Target: DUF7508 domain-containing protein, from Archaea (the stretch shown may be one domain of it): MIMEFTYYPYVAKNVEKVEKRWGVYKLANRSKRILFIGRGNIKKHLPKHLPDGPAPAEDVEYFSVEYYDSGEEAFKAWEEAMEEFFDRNGTYPKYNKPLK
Binder, a 94-residue minibinder, as it stands at the start: SPLEELDEALDIYKDYVKKNGAPKSPDFKDPRTELAIKAGERFLDAMRKAGDKPLTPEQRKAAERFVKLTENAGQKELKKVRRLAVILLAPSPQ

Folding the sequences together gives this model.
Amino acid sequence: MIMEFTYYPYVAKNVEKVEKRWGVYKLANRSKRILFIGRGNIKKHLPKHLPDGPAPAEDVEYFSVEYYDSGEEAFKAWEEAMEEFFDRNGTYPKYNKPLK
Amino acid sequence: SPLEELDEALDIYKDYVKKNGAPKSPDFKDPRTELAIKAGERFLDAMRKAGDKPLTPEQRKAAERFVKLTENAGQKELKKVRRLAVILLAPSPQ
């Protein structure tokens, strides 16, 4: 069975449609490999990585979002996503790791 | 406060490790390492409840100290708390 993730092109047009809600978001490259897992107020944080944003991420091509009812629930979901990624890959996503 | 509890627990843990070495067994149990685990868990729970707030300099320093002092721990619960502290310290625009 092929699992389809709900990923959208990471462009301003799509990013501006996200809701002002707590959530977890994932940024992925052209091959849909996860580069970053973020959390918090989605409308506030997701746009930051666009090319003209304060923290641009140039190899990001896609994003996904999952909304939660509270910051604490989003935080716990983010922890689970990070641990799942680590269990599968032996490391955290490229942009979640400390810089050398 | 959670920061004061964590600092005190880490002082005790540091002294334990200096005398006994890091707790390497996954199932290891000692009151001094369990104190560090519990203080770390309470610190993380406070962070979960803080919403979008970034780490304060004091919180960052405490997490960095926790990660450094527990570097060689093999104890299962301590490693779990340590991994969460590591990802909180990662440079992240959120």

Every structure described here, and every verdict on binding, is computed rather than measured.

The first variant carries p.Arg48Tyr/p.Gln94Asp, and its baseline is the starting design. Arg48, on the binder's second helix, lies against Phe75, Lys76 and Glu79 of the target and forms a salt bridge with Glu79. Gln94, at the tail end of the chain, rests on the target's His45. For variant p.Arg48Tyr/p.Gln94Asp, the predicted affinity shows a loss, and the baseline stands. The model does not place either new side chain reliably, so there are no new contacts to read. One plausible factor is charge: tyrosine cannot replace arginine's salt bridge to Glu79. The share due to Gln94 stays unknown.

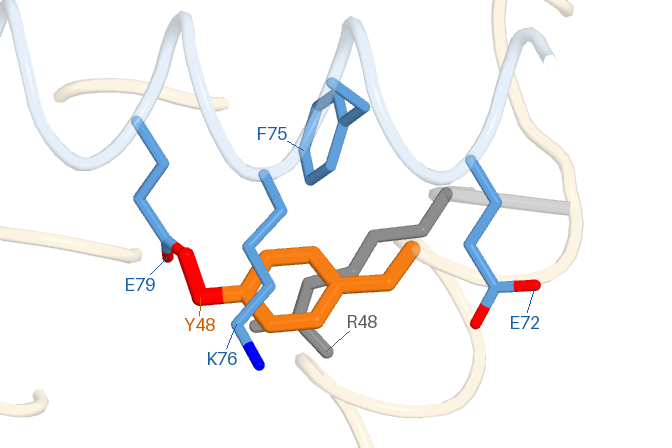
Close-up of p.Arg48Tyr, old side chain gray, new one orange and target residues blue, with Glu72, Phe75, Lys76 and Glu79 drawn. These views use one predicted model apiece and draw its polar contacts as dashes; the discussion ignores those that don't recur across predictions.

The next variant, p.Arg48Gln/p.Asp52Asn, is again built on the starting design. Arg48 has the contacts just described. Asp52, in the loop after helix 2, touches the target's Trp22 and His45, and its side chain hydrogen-bonds to His45 and to the backbone of Asn41. The predicted affinity of the p.Arg48Gln/p.Asp52Asn variant, set against the baseline, comes out behind. Neither replacement settles into a trustworthy position in the model. Both mutations keep a polar side chain but remove its charge, which probably weakens the attraction to Glu79 in one place and to the His45 region in the other. The pair cannot be separated.

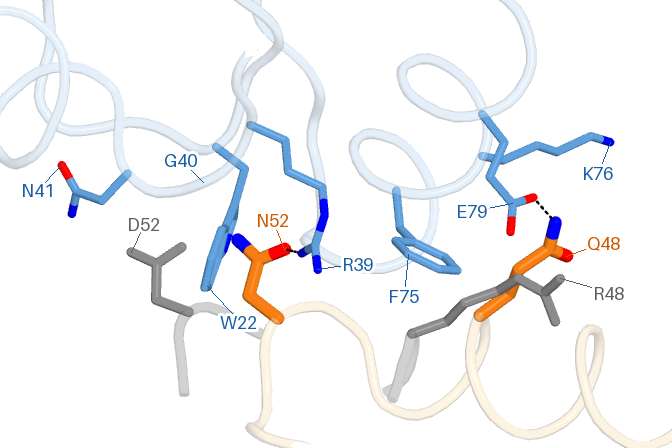
Close-up of p.Asp52Asn and p.Arg48Gln, with target residues Trp22, Arg39, Gly40, Asn41, Phe75, Lys76 and Glu79 drawn.

Still on the starting design, consider p.Arg48Leu/p.Lys49Arg. Arg48 spans Phe75, Lys76 and Glu79; its neighbor Lys49 lies against the target's Glu72. The p.Arg48Leu/p.Lys49Arg variant is predicted to lose affinity for the target. The new contacts cannot be read with any confidence. Leucine could still suit Phe75, but it offers nothing to the charge on Glu79, and that is the likelier weakness, since p.Lys49Arg keeps its positive charge.

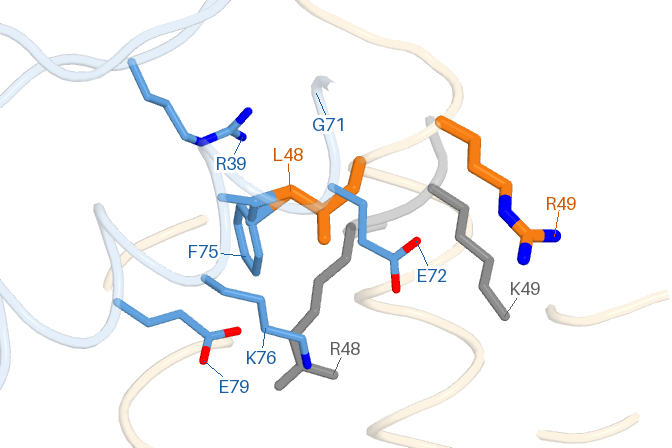
Close-up of p.Arg48Leu and p.Lys49Arg, with target residues Arg39, Gly71, Glu72, Phe75, Lys76 and Glu79 drawn.

The baseline has not moved, and the mutations are now p.Arg48Val/p.Gly51Asp. Arg48 plays its usual part. Gly51, in the loop after helix 2, has no side chain to offer, but its backbone hydrogen-bonds to the target's Arg39. The predicted effect of p.Arg48Val/p.Gly51Asp on target engagement: reduced relative to the baseline. The model gives no dependable view of the altered residues. Valine is both shorter than arginine and uncharged, so it probably gives up the Glu79 interaction. Whether Asp51 helps or harms is hidden by the pairing.

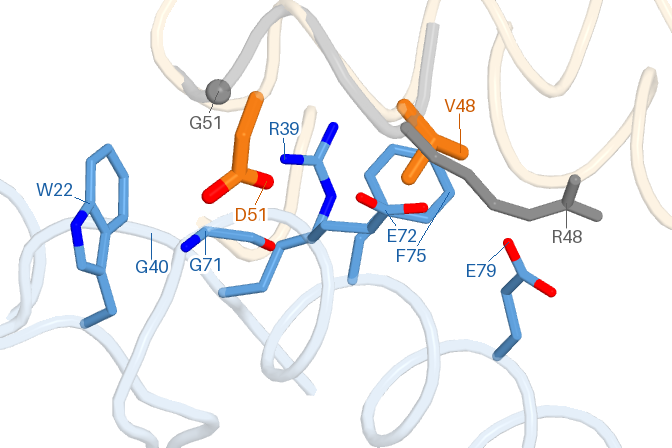
Close-up of p.Arg48Val and p.Gly51Asp, the variant laid onto the earlier design's pose, with target residues Trp22, Arg39, Gly40, Gly71, Glu72, Phe75 and Glu79 drawn.

Three mutations come next on the same starting design: p.Arg48Trp/p.Gly51Arg/p.Leu84Met. Arg48 and Gly51 are as before, and Leu84, on the binder's fourth helix, rests on the target's Glu79. For variant p.Arg48Trp/p.Gly51Arg/p.Leu84Met, the predicted affinity again shows a loss. No reliable placement emerges for the three new side chains. Arginine at 51 would put a positive charge near the target's Arg39, a likely source of repulsion, though any of the three could be responsible.

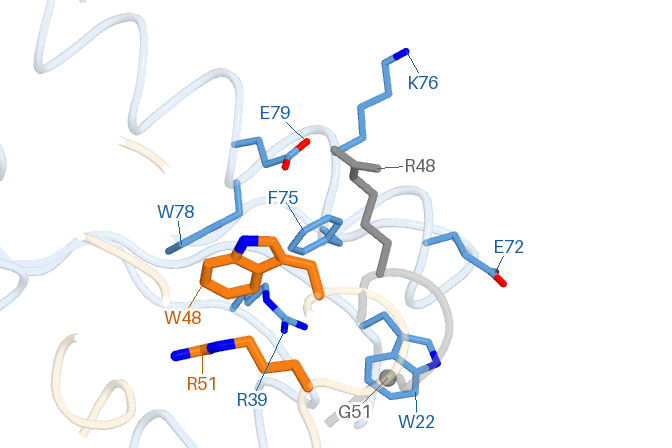
Close-up of p.Arg48Trp and p.Gly51Arg, with target residues Trp22, Arg39, Glu72, Phe75, Lys76, Trp78 and Glu79 drawn.

Attention shifts to helix 4 with p.Leu84Tyr/p.Ile87Gly/p.Ala90Gln, also on the starting design. Leu84 touches Glu79, Ile87 sits among Trp78, Met82 and Tyr92 of the target, and Ala90 meets Pro98. The predicted affinity of the p.Leu84Tyr/p.Ile87Gly/p.Ala90Gln variant, set against the baseline, comes out behind. Its interface is not modelled firmly enough to list contacts. Glycine has no side chain to fill Ile87's place among hydrophobic and aromatic neighbors, so that mutation is a reasonable suspect, but not a proven one.

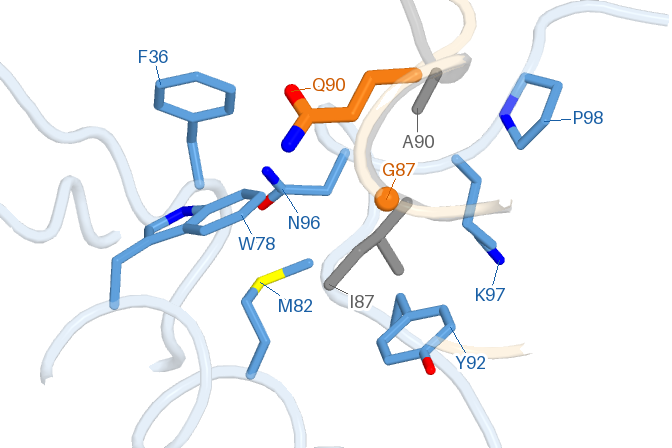
Close-up of p.Ala90Gln and p.Ile87Gly, the variant laid onto the earlier design's pose, with target residues Phe36, Trp78, Met82, Tyr92, Asn96, Lys97 and Pro98 drawn.

The starting design now receives p.Lys29Arg/p.Met47Arg/p.Ser92Pro. Lys29, in a loop, has no lasting contact with the target. Met47, on helix 2, only grazes Phe75, and Ser92, near the tail, rests on Phe36. The p.Lys29Arg/p.Met47Arg/p.Ser92Pro variant is predicted to gain affinity for the target, so all three mutations are carried forward in a new baseline. Arg47 now lies properly against Phe75, while Pro92 gives up the Phe36 contact, Arg29 still touches nothing and Gly51 loses its backbone bond to Arg39. The fuller Arg47 contact may contribute, but the three were never tested apart.

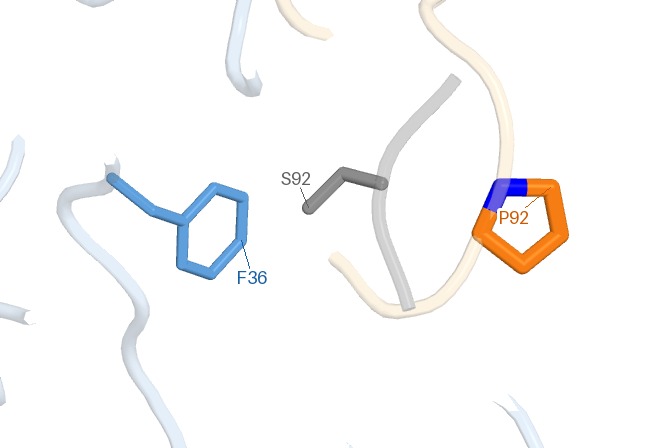
Close-up of p.Ser92Pro, with target residue Phe36 drawn.

On this new baseline, the mutations are p.Arg48Tyr/p.Leu88Phe. Arg48 still holds Glu79 by charge and lies along Phe75 and Lys76; Leu88, on helix 4, touches Phe75 and Trp78. The predicted effect of p.Arg48Tyr/p.Leu88Phe on target engagement: strongly reduced relative to the baseline. The model leaves the new side chains unresolved. Losing arginine's charge beside Glu79 is again a likely cost, and the bulkier phenylalanine may add its own.

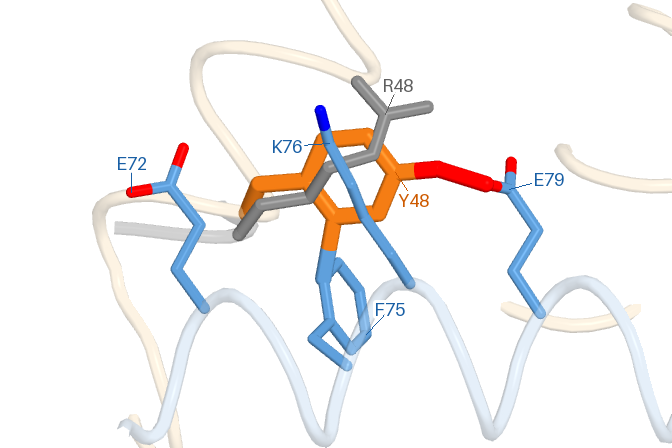
Close-up of p.Arg48Tyr, with target residues Glu72, Phe75, Lys76 and Glu79 drawn.

The baseline is unchanged for p.Gly51Leu/p.Asp52Thr/p.Val86Leu. Gly51 makes only slight contact with Trp22 and Arg39. Asp52 now has a salt bridge with the target's Lys44 besides its bonds to His45 and the Asn41 backbone. Val86, on helix 4, touches Pro98. For variant p.Gly51Leu/p.Asp52Thr/p.Val86Leu, the predicted affinity shows a large loss. The altered contacts are too uncertain to describe. Threonine is polar but neutral, so it cannot keep the salt bridge to Lys44, which probably matters here.

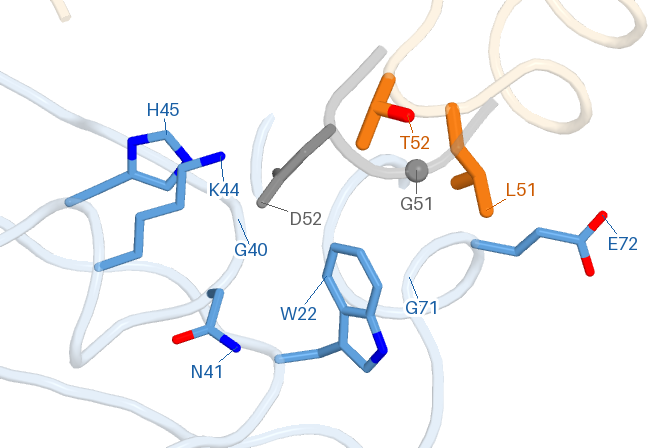
Close-up of p.Asp52Thr and p.Gly51Leu, with target residues Trp22, Gly40, Asn41, Lys44, His45, Gly71 and Glu72 drawn.

Two charge reversals follow on the same baseline: p.Arg47Glu/p.Arg83Asp. Arg47 lies on Phe75. Arg83, on helix 4, forms a salt bridge with the target's Glu83 and touches Phe86 and Tyr92. The predicted affinity of the p.Arg47Glu/p.Arg83Asp variant, set against the baseline, comes out far behind. The model offers no reliable new pose. An aspartate facing Glu83 would set negative against negative, a likely source of repulsion.

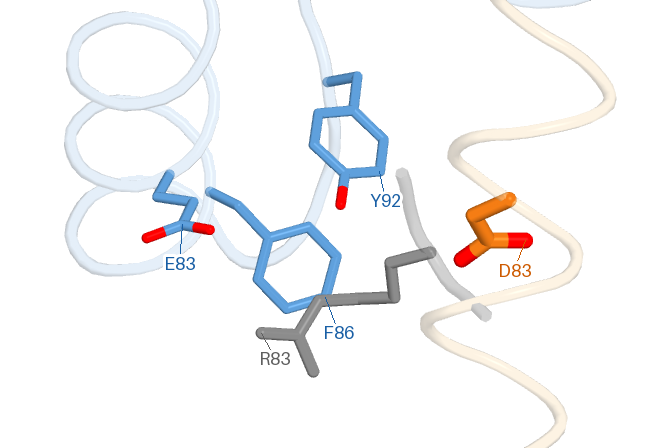
Close-up of p.Arg83Asp, with target residues Glu83, Phe86 and Tyr92 drawn.

With the baseline as it was, take p.Arg47Ile/p.Lys49Asp/p.Ala90Phe. Arg47 touches Phe75, Lys49 lies on Glu72, and Ala90 makes only passing contact with Asn96. The p.Arg47Ile/p.Lys49Asp/p.Ala90Phe variant is predicted to lose much of its affinity for the target. Where the new side chains go is unclear. Aspartate at 49 replaces an attractive charge with a repulsive one beside Glu72, a probable contributor; the effect of Phe90 cannot be judged in this company.

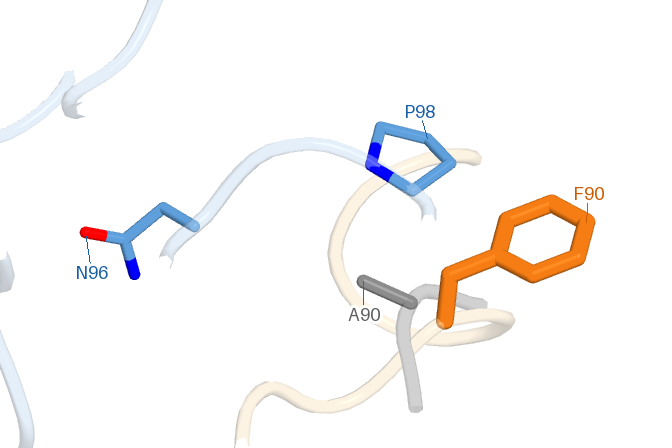
Close-up of p.Ala90Phe, with target residues Asn96 and Pro98 drawn.

A gentler-looking pair comes next on that baseline: p.Arg48Lys/p.Asp52Ser. Arg48 bridges to Glu79 and covers Phe75 and Lys76, and Asp52 has its salt bridge to Lys44 and its bonds to His45 and the Asn41 backbone. The predicted effect of p.Arg48Lys/p.Asp52Ser on target engagement: strongly reduced relative to the baseline. No dependable contacts replace the old ones. Lysine retains the positive charge at 48, whereas serine drops the negative charge at 52, so the second change may weigh more. The pairing does not prove it.

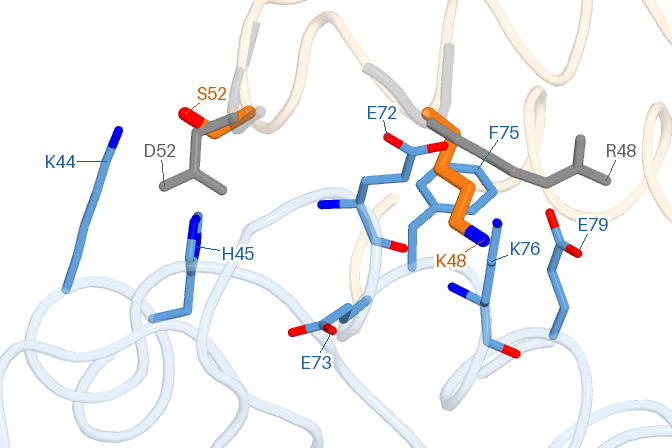
Close-up of p.Asp52Ser and p.Arg48Lys, the variant laid onto the earlier design's pose, with target residues Lys44, His45, Glu72, Glu73, Phe75, Lys76 and Glu79 drawn.

Now the same baseline takes p.Lys68Glu/p.Leu84Lys. Lys68, on helix 3, has no steady contact with the target, and Leu84, on helix 4, rests on Glu79. For variant p.Lys68Glu/p.Leu84Lys, the predicted affinity shows a large gain, and both mutations join the baseline. Lys84 forms a salt bridge with the target's Glu83. Arg83 exchanges its own salt bridge with that residue for a side-chain hydrogen bond to its backbone, and leaves Phe86. Gly51 regains its backbone bond to Arg39, while Arg47 loses its contact with Phe75. A positive charge at 84 suits this acidic stretch, a likely part of the gain, although Glu68 was not tested separately.

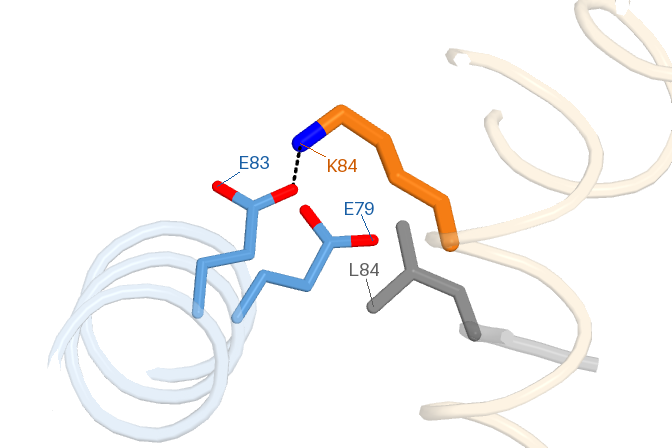
Close-up of p.Leu84Lys, with target residues Glu79 and Glu83 drawn.

On the updated baseline, the mutations are p.Asp45Val/p.Lys49Arg. Asp45, on helix 2, sits uncomfortably near the target's Glu72, negative beside negative, while Lys49 lies against that same glutamate. The predicted affinity of the p.Asp45Val/p.Lys49Arg variant, set against the baseline, comes out far behind. Yet Val45 touches nothing, Arg49 gains a salt bridge with Glu72, and Asp52 adds contact with Gly40. On the other side, Arg47 comes near the target's Arg39, positive beside positive, and Arg83 no longer lies on Glu83. These contacts do not convincingly explain so large a drop.

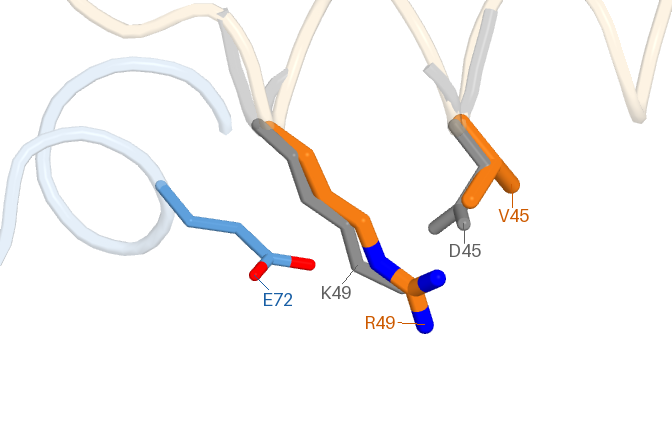
Close-up of p.Lys49Arg and p.Asp45Val, with target residue Glu72 drawn.

The baseline holds, and p.Lys49Leu/p.Pro91Tyr is next. Lys49 lies on Glu72; Pro91, in the tail, touches Asn96 and Lys97. The p.Lys49Leu/p.Pro91Tyr variant is predicted to lose much of its affinity for the target. This happens despite a busy new interface: Tyr91 reaches Phe36, Gly38, Arg39 and Trp78 and hydrogen-bonds to the Arg39 backbone, Ala90 gains a backbone bond to Asn96, and Pro92 touches Phe36. Leu49 stays against Glu72 but without a charge to offer it, which may be part of the cost. A longer contact list does not guarantee a better prediction.

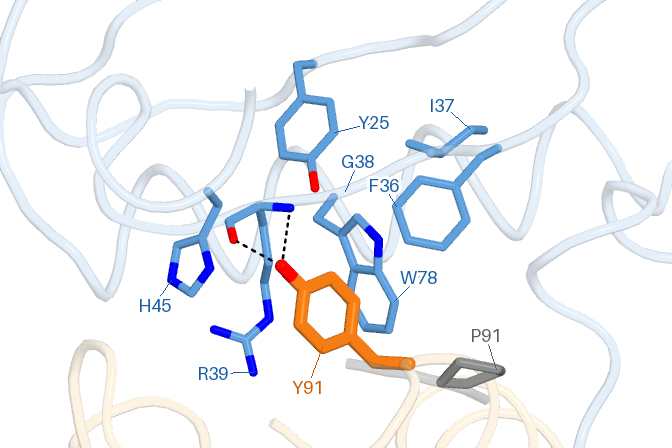
Close-up of p.Pro91Tyr, with target residues Tyr25, Phe36, Ile37, Gly38, Arg39, His45 and Trp78 drawn.

The same baseline is tested with p.Ile87Val/p.Pro93Ser/p.Gln94Val. Ile87 touches Trp78, Met82, Glu83 and Tyr92; Pro93 lies on Gly38, Arg39 and His45; Gln94 meets Ala55. The predicted effect of p.Ile87Val/p.Pro93Ser/p.Gln94Val on target engagement: reduced relative to the baseline. Val87 keeps most of its neighbors and adds Glu79 but loses Glu83, Val94 stays on Ala55, and Ser93 makes only slight contact with Phe36 and His45. Pro91 and Pro92 gain contacts, while Arg83 loses its hold on Glu83. The smaller side chains at 87 and 93 may cover the target less well.

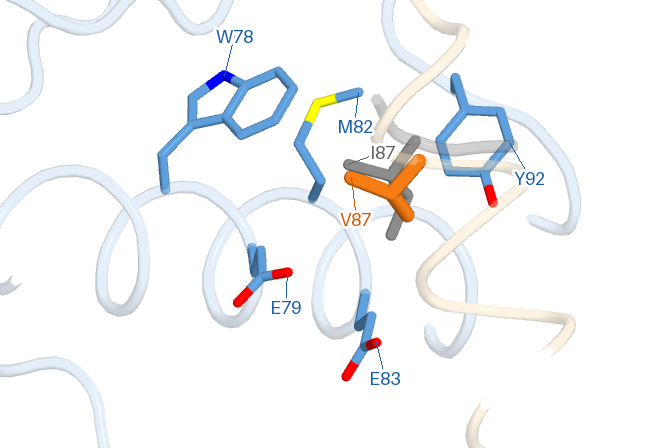
Close-up of p.Ile87Val, with target residues Trp78, Glu79, Met82, Glu83 and Tyr92 drawn.

Next on this baseline is p.Arg47Met/p.Lys49Phe/p.Arg83Lys. Arg47 now only brushes Phe75, Lys49 lies on Glu72, and Arg83 holds the Glu83 backbone and forms a salt bridge with the target's Asp87. For variant p.Arg47Met/p.Lys49Phe/p.Arg83Lys, the predicted affinity shows a large loss. Met47 still only brushes Phe75, Phe49 finds no steady partner, and Lys83 keeps Asp87 but drops Glu83. Asp52 gains contact with Gly40. Replacing Lys49 with an uncharged ring beside Glu72 is a likely cost, perhaps alongside the weaker grip at 83.

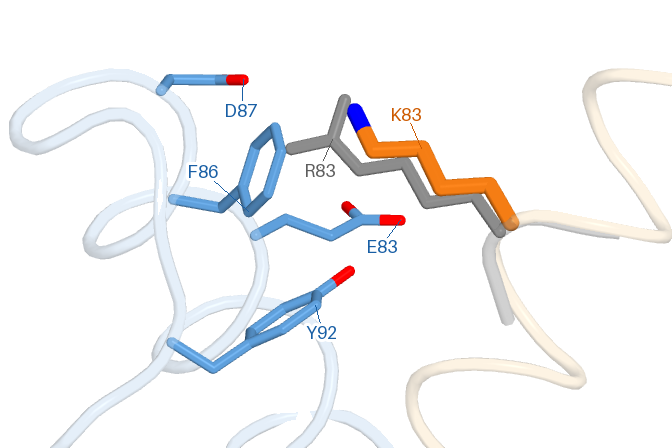
Close-up of p.Arg83Lys, with target residues Glu83, Phe86, Asp87 and Tyr92 drawn.

The baseline then takes p.Glu41Asn/p.Ala90Leu/p.Pro91Gly. Glu41, on helix 2, has no steady contact with the target. Ala90, near the end of helix 4, just reaches Met82 and Asn96, and Pro91 touches Asn96 and Lys97. The predicted affinity of the p.Glu41Asn/p.Ala90Leu/p.Pro91Gly variant, set against the baseline, comes out ahead, and all three mutations are kept. Leu90 lies firmly against Met82, Tyr92 and Asn96, with a backbone bond to Asn96. Gly91 makes only slight contact with Trp78, Asn41 makes none, and Pro92 gains Arg39. Leucine's larger hydrophobic side chain probably helps beside Met82 and Tyr92, though its partners may share the credit.

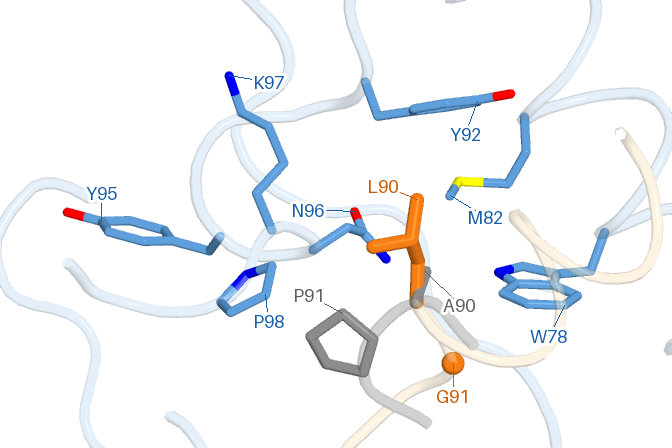
Close-up of p.Ala90Leu and p.Pro91Gly, with target residues Trp78, Met82, Tyr92, Tyr95, Asn96, Lys97 and Pro98 drawn.

This last variant is the overall best, predicted to bind far better than the starting design. It carries p.Lys29Arg/p.Glu41Asn/p.Met47Arg/p.Lys68Glu/p.Leu84Lys/p.Ala90Leu/p.Pro91Gly/p.Ser92Pro.

Final binder: SPLEELDEALDIYKDYVKKNGAPKSPDFRDPRTELAIKAGNRFLDARRKAGDKPLTPEQRKAAERFVELTENAGQKELKKVRRKAVILLLGPPQ

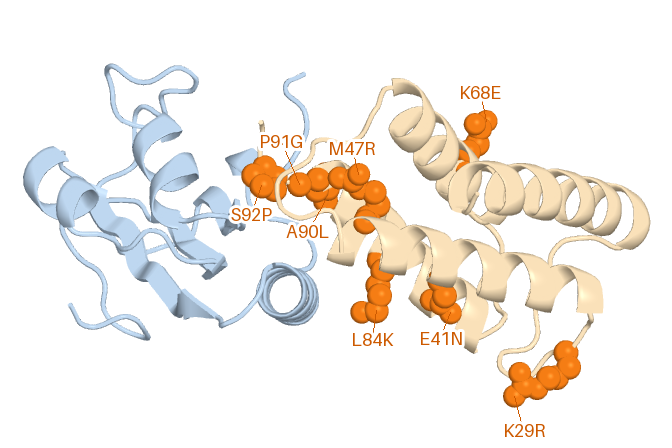
The whole final complex, target pale blue and binder pale orange, with the side chains that differ from the start shown as orange spheres.

What does this target want from a binder? The predictions favor positive charge against its acidic helix. Arg48 reaches Glu79 and Phe75, Lys49 lies on Glu72, Lys84 pairs with Glu83, and Arg83 serves Glu83 and Asp87. Every replacement tried at 48, 49 and 83 sits in a losing variant, even those that keep the charge, so the original residues look like the safer choice; but each was changed alongside others, and none is proven essential alone. At 84, methionine and tyrosine appear in losing variants and lysine in a strongly favored one.

At the opposite edge, the predictions favor a negative charge at 52, where Asp52 meets Lys44, His45 and the Asn41 backbone. Asparagine, threonine and serine all appear in losing variants. Gly51 beside it is best left small, as far as the bundled tests can say.

Between these charged regions, the end of helix 4 needs hydrophobic side chains: Ile87 among Trp78, Met82 and Tyr92, Leu88 on Phe75, and Leu90 on Met82 and Tyr92. Bigger is not automatically better, since phenylalanine at 88 and at 90 belongs to losing variants. In the tail, Pro92 and Pro93 cover Phe36, and glycine at 91 is favored in company where tyrosine is not.

What to avoid, then, is negative charge facing Glu72 or Glu83, neutral replacements for Arg48 or Asp52, and trust in contact counts alone. Changes at 29, 41 and 68 touch nothing on the target, so their part in the predicted gains remains open.